The target is Mediator-associated protein 3 from Brassicaceae, possibly just one domain of it: MEEVAREEVEIDKDLRRKIKKTVKKILESSNLYKITEIKAREEASLKLDLDLSQDPYKVIVKEEVENFLEEAVKLIGNKLAMLPKRIESTSI

The starting design is an 85-residue minibinder: SSEEEEKELAKILRKELKKKIKEGEKFIKKNGKLMSDTFLKLLKRAIKLGKSPSDIGAMAALISMIAILIKMFGNSILDDLKANQ

Here is the predicted structure of the unmutated complex.
């Protein structure tokens, strides 16, 4: 019983990782001013030959879009924490 | 000179960043109930980061990021509303 449930979760987790990786790659190569979650999902569906408009796949795509944007904001925040003195070189 | 050009660019970017922060705050006030918790947190964090002193590169990045967040989330909200019709 538990062993079979773990195998289903592992298969779902592998597919989940593949979906997330595909969506991340699309977002990295896209114009973020124009791409939408729906368009990213449609492109990922074509790349994977899998209909991602159905749950649970739709939620996975949504989560990855949000994760991608969160990492982008985090990167900016990390750079601000190391605020470079060269920009403040206008000090007189 | 290069230093004066950098000072002028910094002033321009700081003014534009202040404008984007106000746009983000208005977007939250108008659409906050429609936003997911993760989305709301991200936009609020980007706004908070924008209020700190920043280098030219970071200011440009934050202007772009706030604009992207507003645009992408606005489109997502509209797409969800259309799908429910």
């Amino acid at each position: 019983m538990e062993e079979v449930a773990r195998e289903e979760v592992e298969i779902d987790k592998d597919l989940r990782r593949k979906i997330k990786k595909t969506v991340k790659k699309i977002l990295e190569s896209s114009n973020l001013y124009k791409i939408t979650e729906i368009k990213a999902r449609e492109e990922a569906s074509l790349k994977l030959d899998l209909d991602l408009s159905q749950d649970p796949y739709k939620v996975i795509v949504k989560e990855e879009v949000e994760n991608f944007l969160e990492e982008a904001v985090k990167l900016i925040g990390n750079k601000l924490a190391m605020l470079p003195k060269r920009i403040e070189s206008t000090s007189i | 000179s290069s230093e004066e050009e950098e000072k002028e660019l910094a002033k321009i970017l700081r003014k534009e960043l202040k404008k984007k922060i106000k746009e983000g705050e208005k977007f939250i006030k108008k659409n906050g109930k429609l936003m997911s918790d993760t989305f709301l947190k991200l936009l609020k964090r980007a706004i908070k980061l924008g209020k700190s002193p920043s280098d030219i590169g970071a200011m440009a990045a934050l202007i772009s990021m706030i604009a992207i967040l507003i645009k992408m989330f606005g489109n997502s909200i509209l797409d969800d509303l259309k799908a429910n019709q």

The site follows a target helix from acidic Glu66 and Glu70 along a hydrophobic stripe of Leu69, Ala72, Val73, Ile76 and Leu80. It also takes in a target loop running from Leu32 to Thr36. The binder covers this surface with its second and third helices. All structures and binding effects here come from computation, not experiment. Each variant makes one swap in the baseline, the best design so far.

What does A61I do in the binder's third helix?

Result: Computed binding goes down, so Ala61 stays. The alanine rests against the target's Ile76, whereas the isoleucine variant cannot be placed reliably on the target. There may be too little room for a branched side chain.

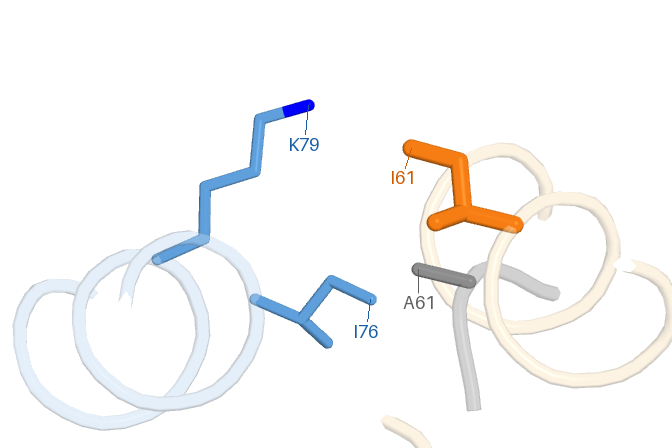
A61I beside target Ile76 and Lys79, with the old side chain gray, the new one orange and target residues blue. Only one of the repeated predictions is pictured each time, with dashes for its possible hydrogen bonds; the discussion ignores those that don't recur across predictions.

How does K7L, in the first helix, compare?

Result: It ranks about the same, and the baseline stands. Neither lysine nor leucine holds a lasting contact with the target, which probably explains the indifference.

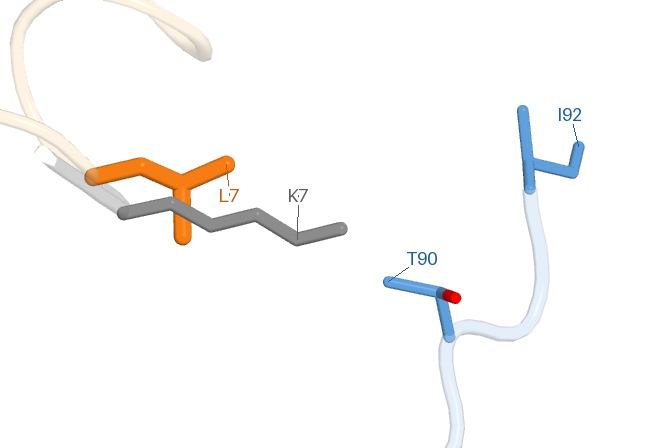
K7L with target Thr90 and Ile92.

What happens when D55N removes a charge from a binder loop?

Result: Predicted binding hardly moves, and Asp55 remains. The aspartate only grazes the target's Leu83 and Ile87, and asparagine just brushes Leu83.

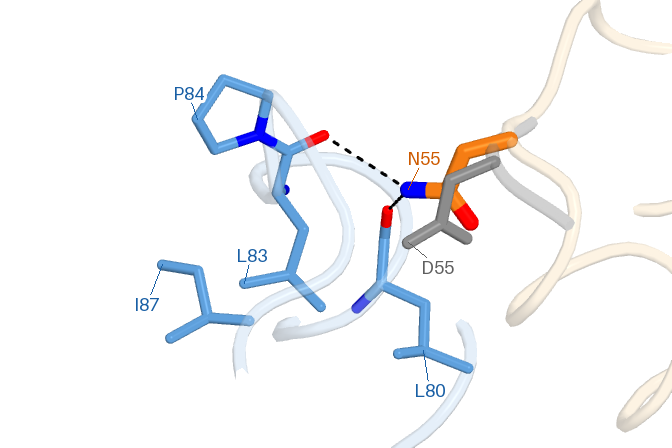
D55N with target Leu80, Leu83, Pro84 and Ile87.

How does the third helix take A58I?

Result: This is a predicted gain, and it becomes the baseline. Ala58 touches only the target's Leu80, while isoleucine also reaches Lys79 and Leu83. The larger side chain likely buries more nonpolar surface, including the lysine's hydrocarbon stem.

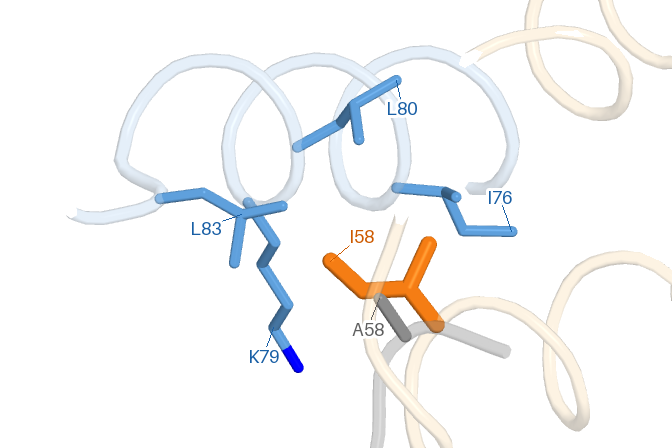
A58I with target Ile76, Lys79, Leu80 and Leu83.

What about L62F, one turn along?

Result: The variant ranks lower, so Leu62 is kept. Both side chains meet the target's Ile76, but binder Leu49 loses touch with target Gly77, and binder Asp79 ends up near the similarly charged target Glu37. The ring may shift how the binder sits.

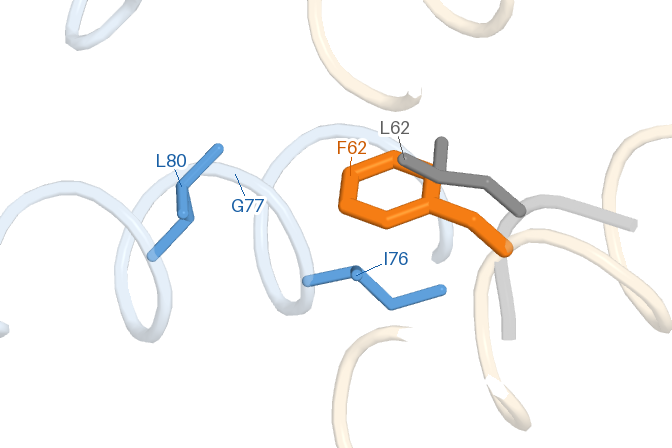
L62F with target Ile76, Gly77 and Leu80.

Does the loop swap S54K make a difference?

Result: The ranking is essentially unchanged, and Ser54 stays. Serine skims the target's Leu80 and Leu83, while lysine finds no regular partner. A hydrogen bond appears between binder Ser76 and target Lys62, without a net benefit.

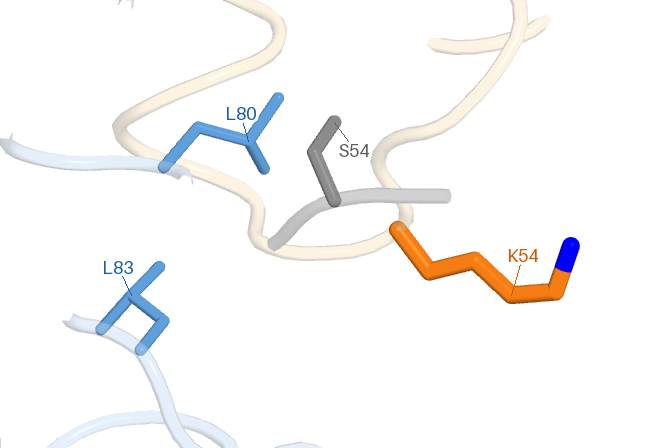
S54K with target Leu80 and Leu83.

How does methionine compare with isoleucine in I58M?

Result: The modelled interaction gets weaker, and Ile58 holds its place. Methionine keeps the target's Lys79, Leu80 and Leu83 and even adds Ile76, so the contacts don't explain the loss. Its greater flexibility may carry a cost.

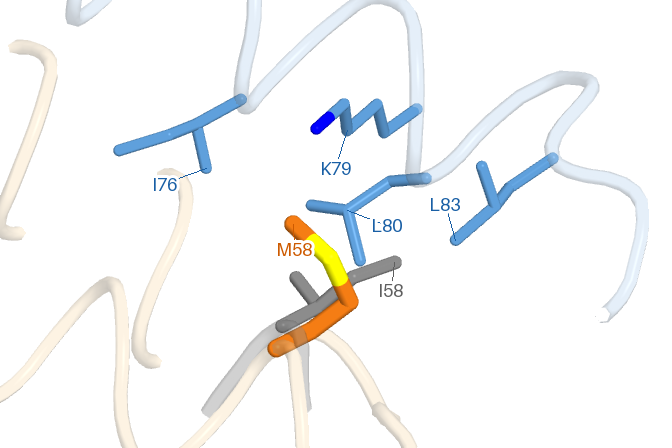
I58M with target Ile76, Lys79, Leu80 and Leu83.

What does M65L do in the middle of the interface?

Result: It is predicted to bind worse and is dropped. Met65 spans the target's Ala72, Val73 and Ile76, but leucine meets only Val73, and binder Ile58 loses target Leu83. Leucine seems to lack the reach.

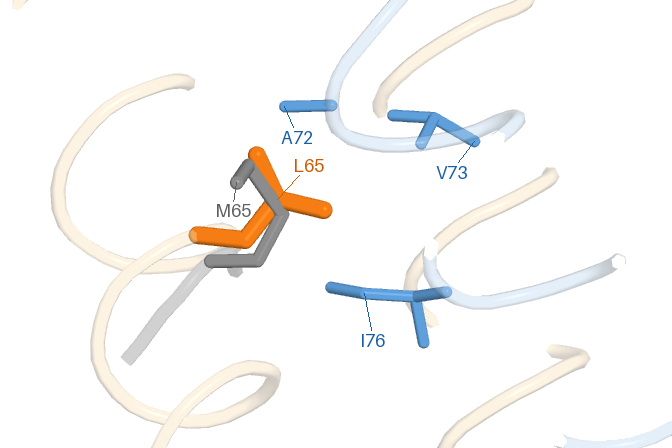
M65L with target Ala72, Val73 and Ile76.

How does L42T fare in the second helix?

Result: Computed binding goes up sharply, and Thr42 joins Ile58 in the baseline. Leucine lies against the target's Leu69 and Glu70. Threonine settles on target Val73, which binder Ala46 now touches too. A smaller side chain plausibly lets this helix sit closer.

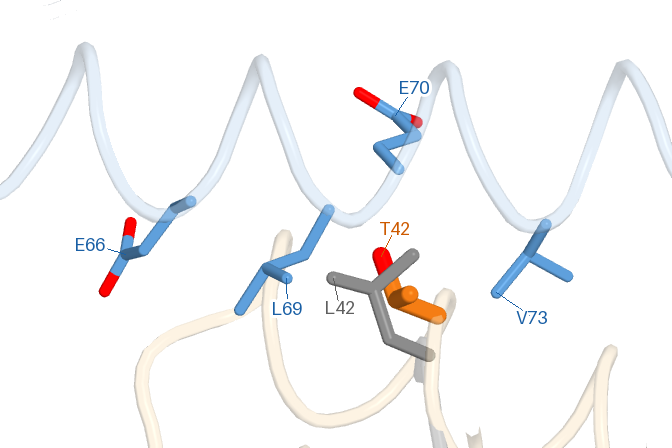
L42T with target Glu66, Leu69, Glu70 and Val73.

And L49S, farther along that helix?

Result: The predicted loss is large, so Leu49 stays. Leucine covers the target's Gly77 and Leu80, and with serine no dependable binding arrangement emerges. Glycine leaves a hollow on a helix surface that small, polar serine probably cannot fill.

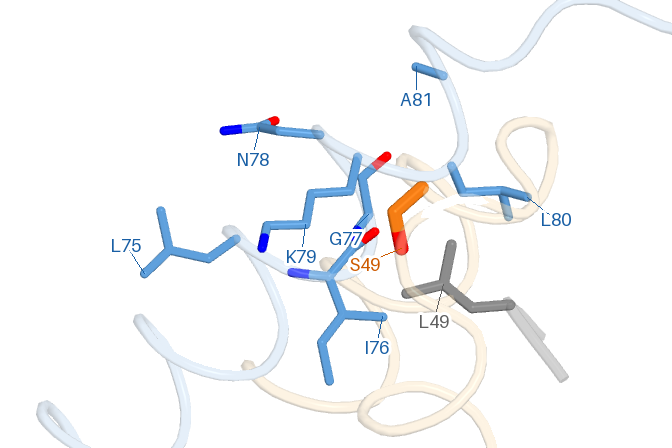
L49S laid onto the earlier design's pose, with target Ile76, Gly77, Leu80 and their neighbours.

What follows from S54Y in the loop?

Result: The variant ranks far lower and is set aside. Serine only skirts the target's Leu80 and Leu83, yet tyrosine leaves the binder's placement uncertain. Since lysine is tolerated in an earlier baseline, the trouble may be the rigid ring more than size alone.

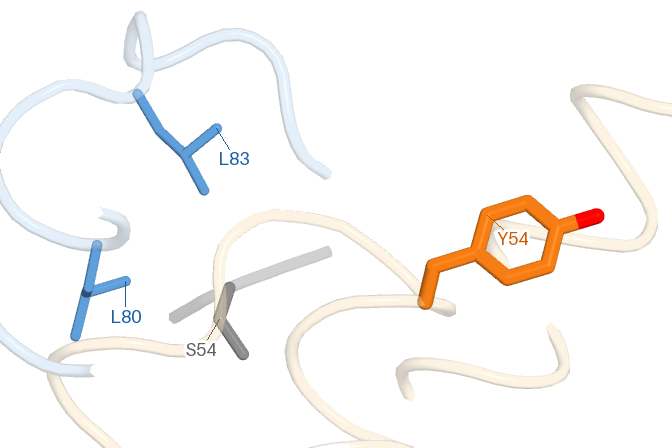
S54Y laid onto the earlier design's pose, with target Leu80 and Leu83.

What does F39Q change in the second helix?

Result: The modelled interaction gets stronger, and Gln39 is carried forward. Phenylalanine scarcely reaches the target's Glu66, while glutamine lies against it and forms a hydrogen bond, a natural pairing of amide and carboxylate. Two other new contacts may contribute: binder Lys41 forms a salt bridge with target Glu70, and binder Lys71 hydrogen-bonds to the backbone of target Ile35.

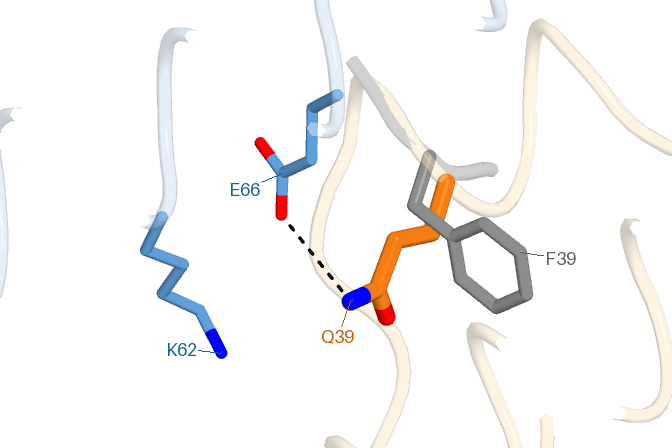
F39Q with target Lys62 and Glu66.

How does the loop respond to D55I?

Result: Computed binding stays level, and Asp55 is retained. Isoleucine turns a glancing contact with the target's Leu83 into packing against both Leu83 and Ile87. However, binder Lys71 loses its hydrogen bonds to the backbone of target Lys34 and Ile35, so the effects may cancel.

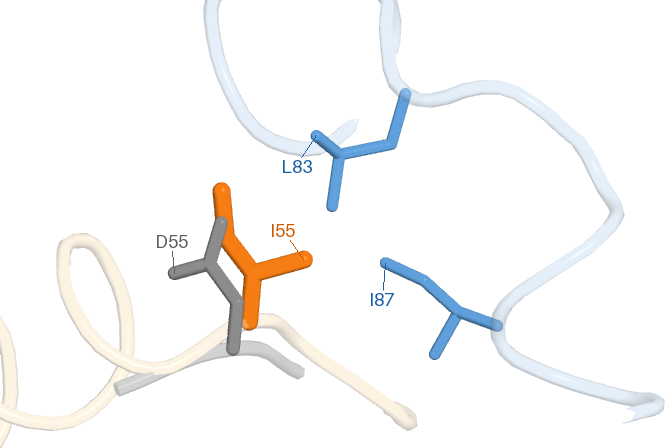
D55I with target Leu83 and Ile87.

What about D79Y, near the end of the third helix?

Result: It ranks alongside the baseline and is not adopted. Both residues touch the target's Ile38, and tyrosine adds a hydrogen bond to target Arg41. At the edge of an interface, competition from water may make such a bond worth little.

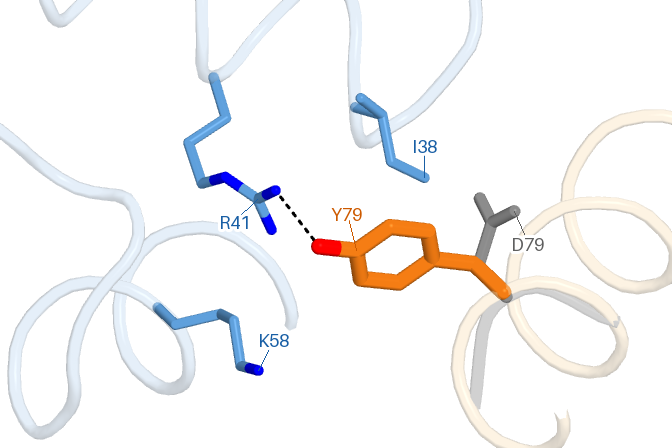
D79Y with target Ile38, Arg41 and Lys58.

What happens when M65R brings a charge to the central interface?

Result: There is no clear predicted change, and Met65 stays. Arginine covers the same target trio of Ala72, Val73 and Ile76, presumably with its long stem, which fits the idea that reach matters. Binder Asp55 and Ile58 gain packing with target Leu83 and Ile76 respectively, perhaps offset by binder Arg45 nearing the positive target Lys74.

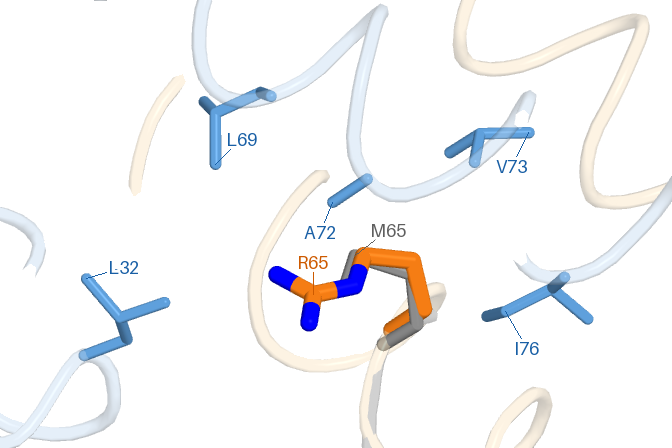
M65R with target Leu32, Leu69, Ala72, Val73 and Ile76.

How does I68F fare opposite the target's loop?

Result: Computed binding drops, so Ile68 remains. Isoleucine sits against the target's Leu32 and Tyr33, while phenylalanine trades Tyr33 for target Leu69. Binder Ser64 loses its hydrogen bond to Tyr33, and binder Lys71 loses both its packing there and its bond to the target's Lys34 backbone. The ring appears to unsettle the fit around this loop.

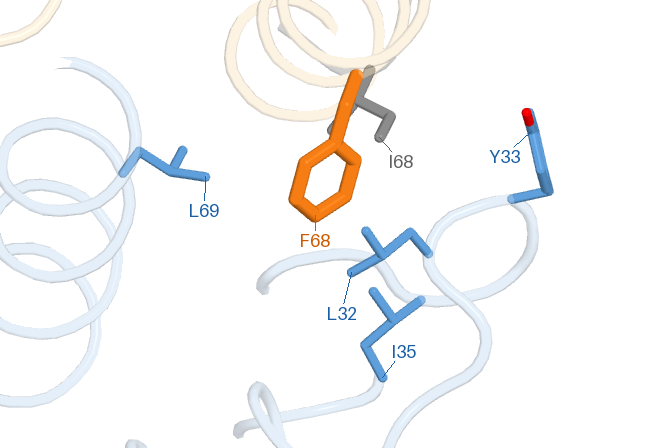
I68F with target Leu32, Tyr33, Ile35 and Leu69.

What is the effect of K41N in the second helix?

Result: The modelled interaction is about as strong as before, and the baseline keeps Lys41. Asparagine gives up the salt bridge to the target's Glu70 with no stable contact in its place, suggesting that the bridge contributes little.

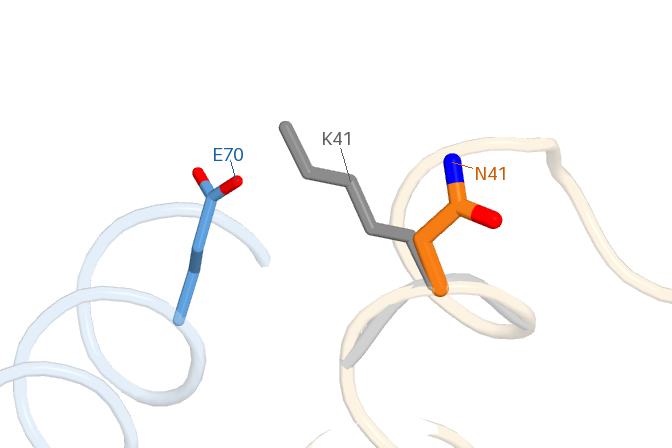
K41N with target Glu70.

Does S64N alter the picture in the third helix?

Result: The two designs rank about equally, and Ser64 stays. Asparagine preserves serine's hydrogen bond to the target's Tyr33 and also leans on that residue. Either small polar side chain seems adequate.

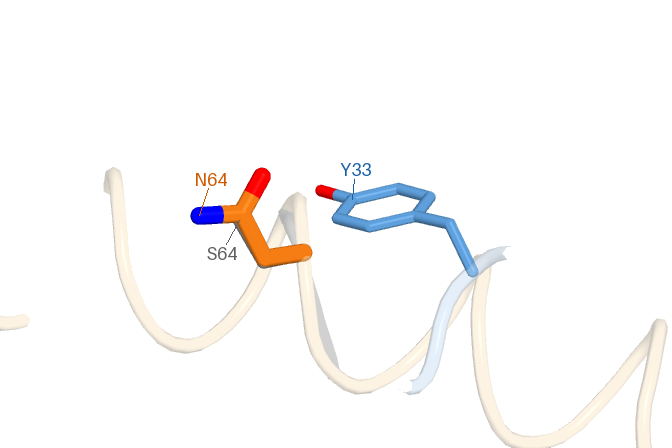
S64N with target Tyr33.

The best design overall carries A58I, L42T and F39Q, and ranks far higher than the start: SSEEEEKELAKILRKELKKKIKEGEKFIKKNGKLMSDTQLKTLKRAIKLGKSPSDIGIMAALISMIAILIKMFGNSILDDLKANQ

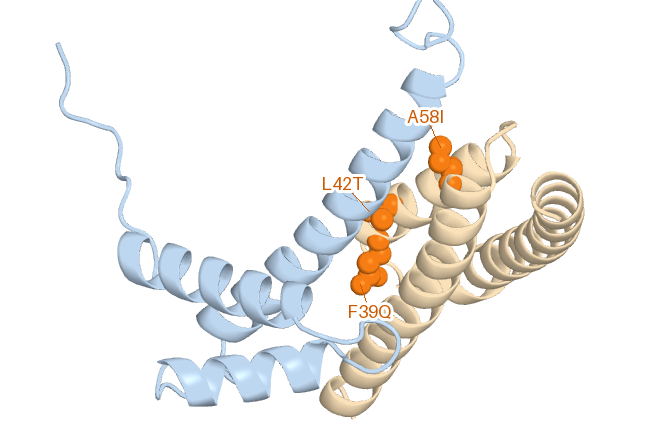
The final complex, with the target pale blue, the binder pale orange and the side chains that differ from the start as orange spheres.

The predictions favor a binder that covers the target's hydrophobic stripe with carefully sized side chains. Binder Leu49 lies over target Gly77 and Leu80, and binder Ile58, preferred to alanine or methionine, reaches target Lys79, Leu80 and Leu83. Binder position 65 appears to need length, from methionine or arginine, to span target Ala72, Val73 and Ile76. At binder position 42, compact threonine is strongly favored over leucine.

Around that core, the models favor hydrogen-bonding partners: glutamine at binder position 39 for target Glu66, and serine or asparagine at 64 for target Tyr33, with binder Ile68 and Lys71 engaging the same target loop. Extra contacts from binder positions 55 and 79 bring no clear predicted gain. The changes to avoid in the binder are added bulk at Ala61, aromatic rings at 54, 62 and 68, a shorter side chain at 65, and a small polar residue in place of Leu49.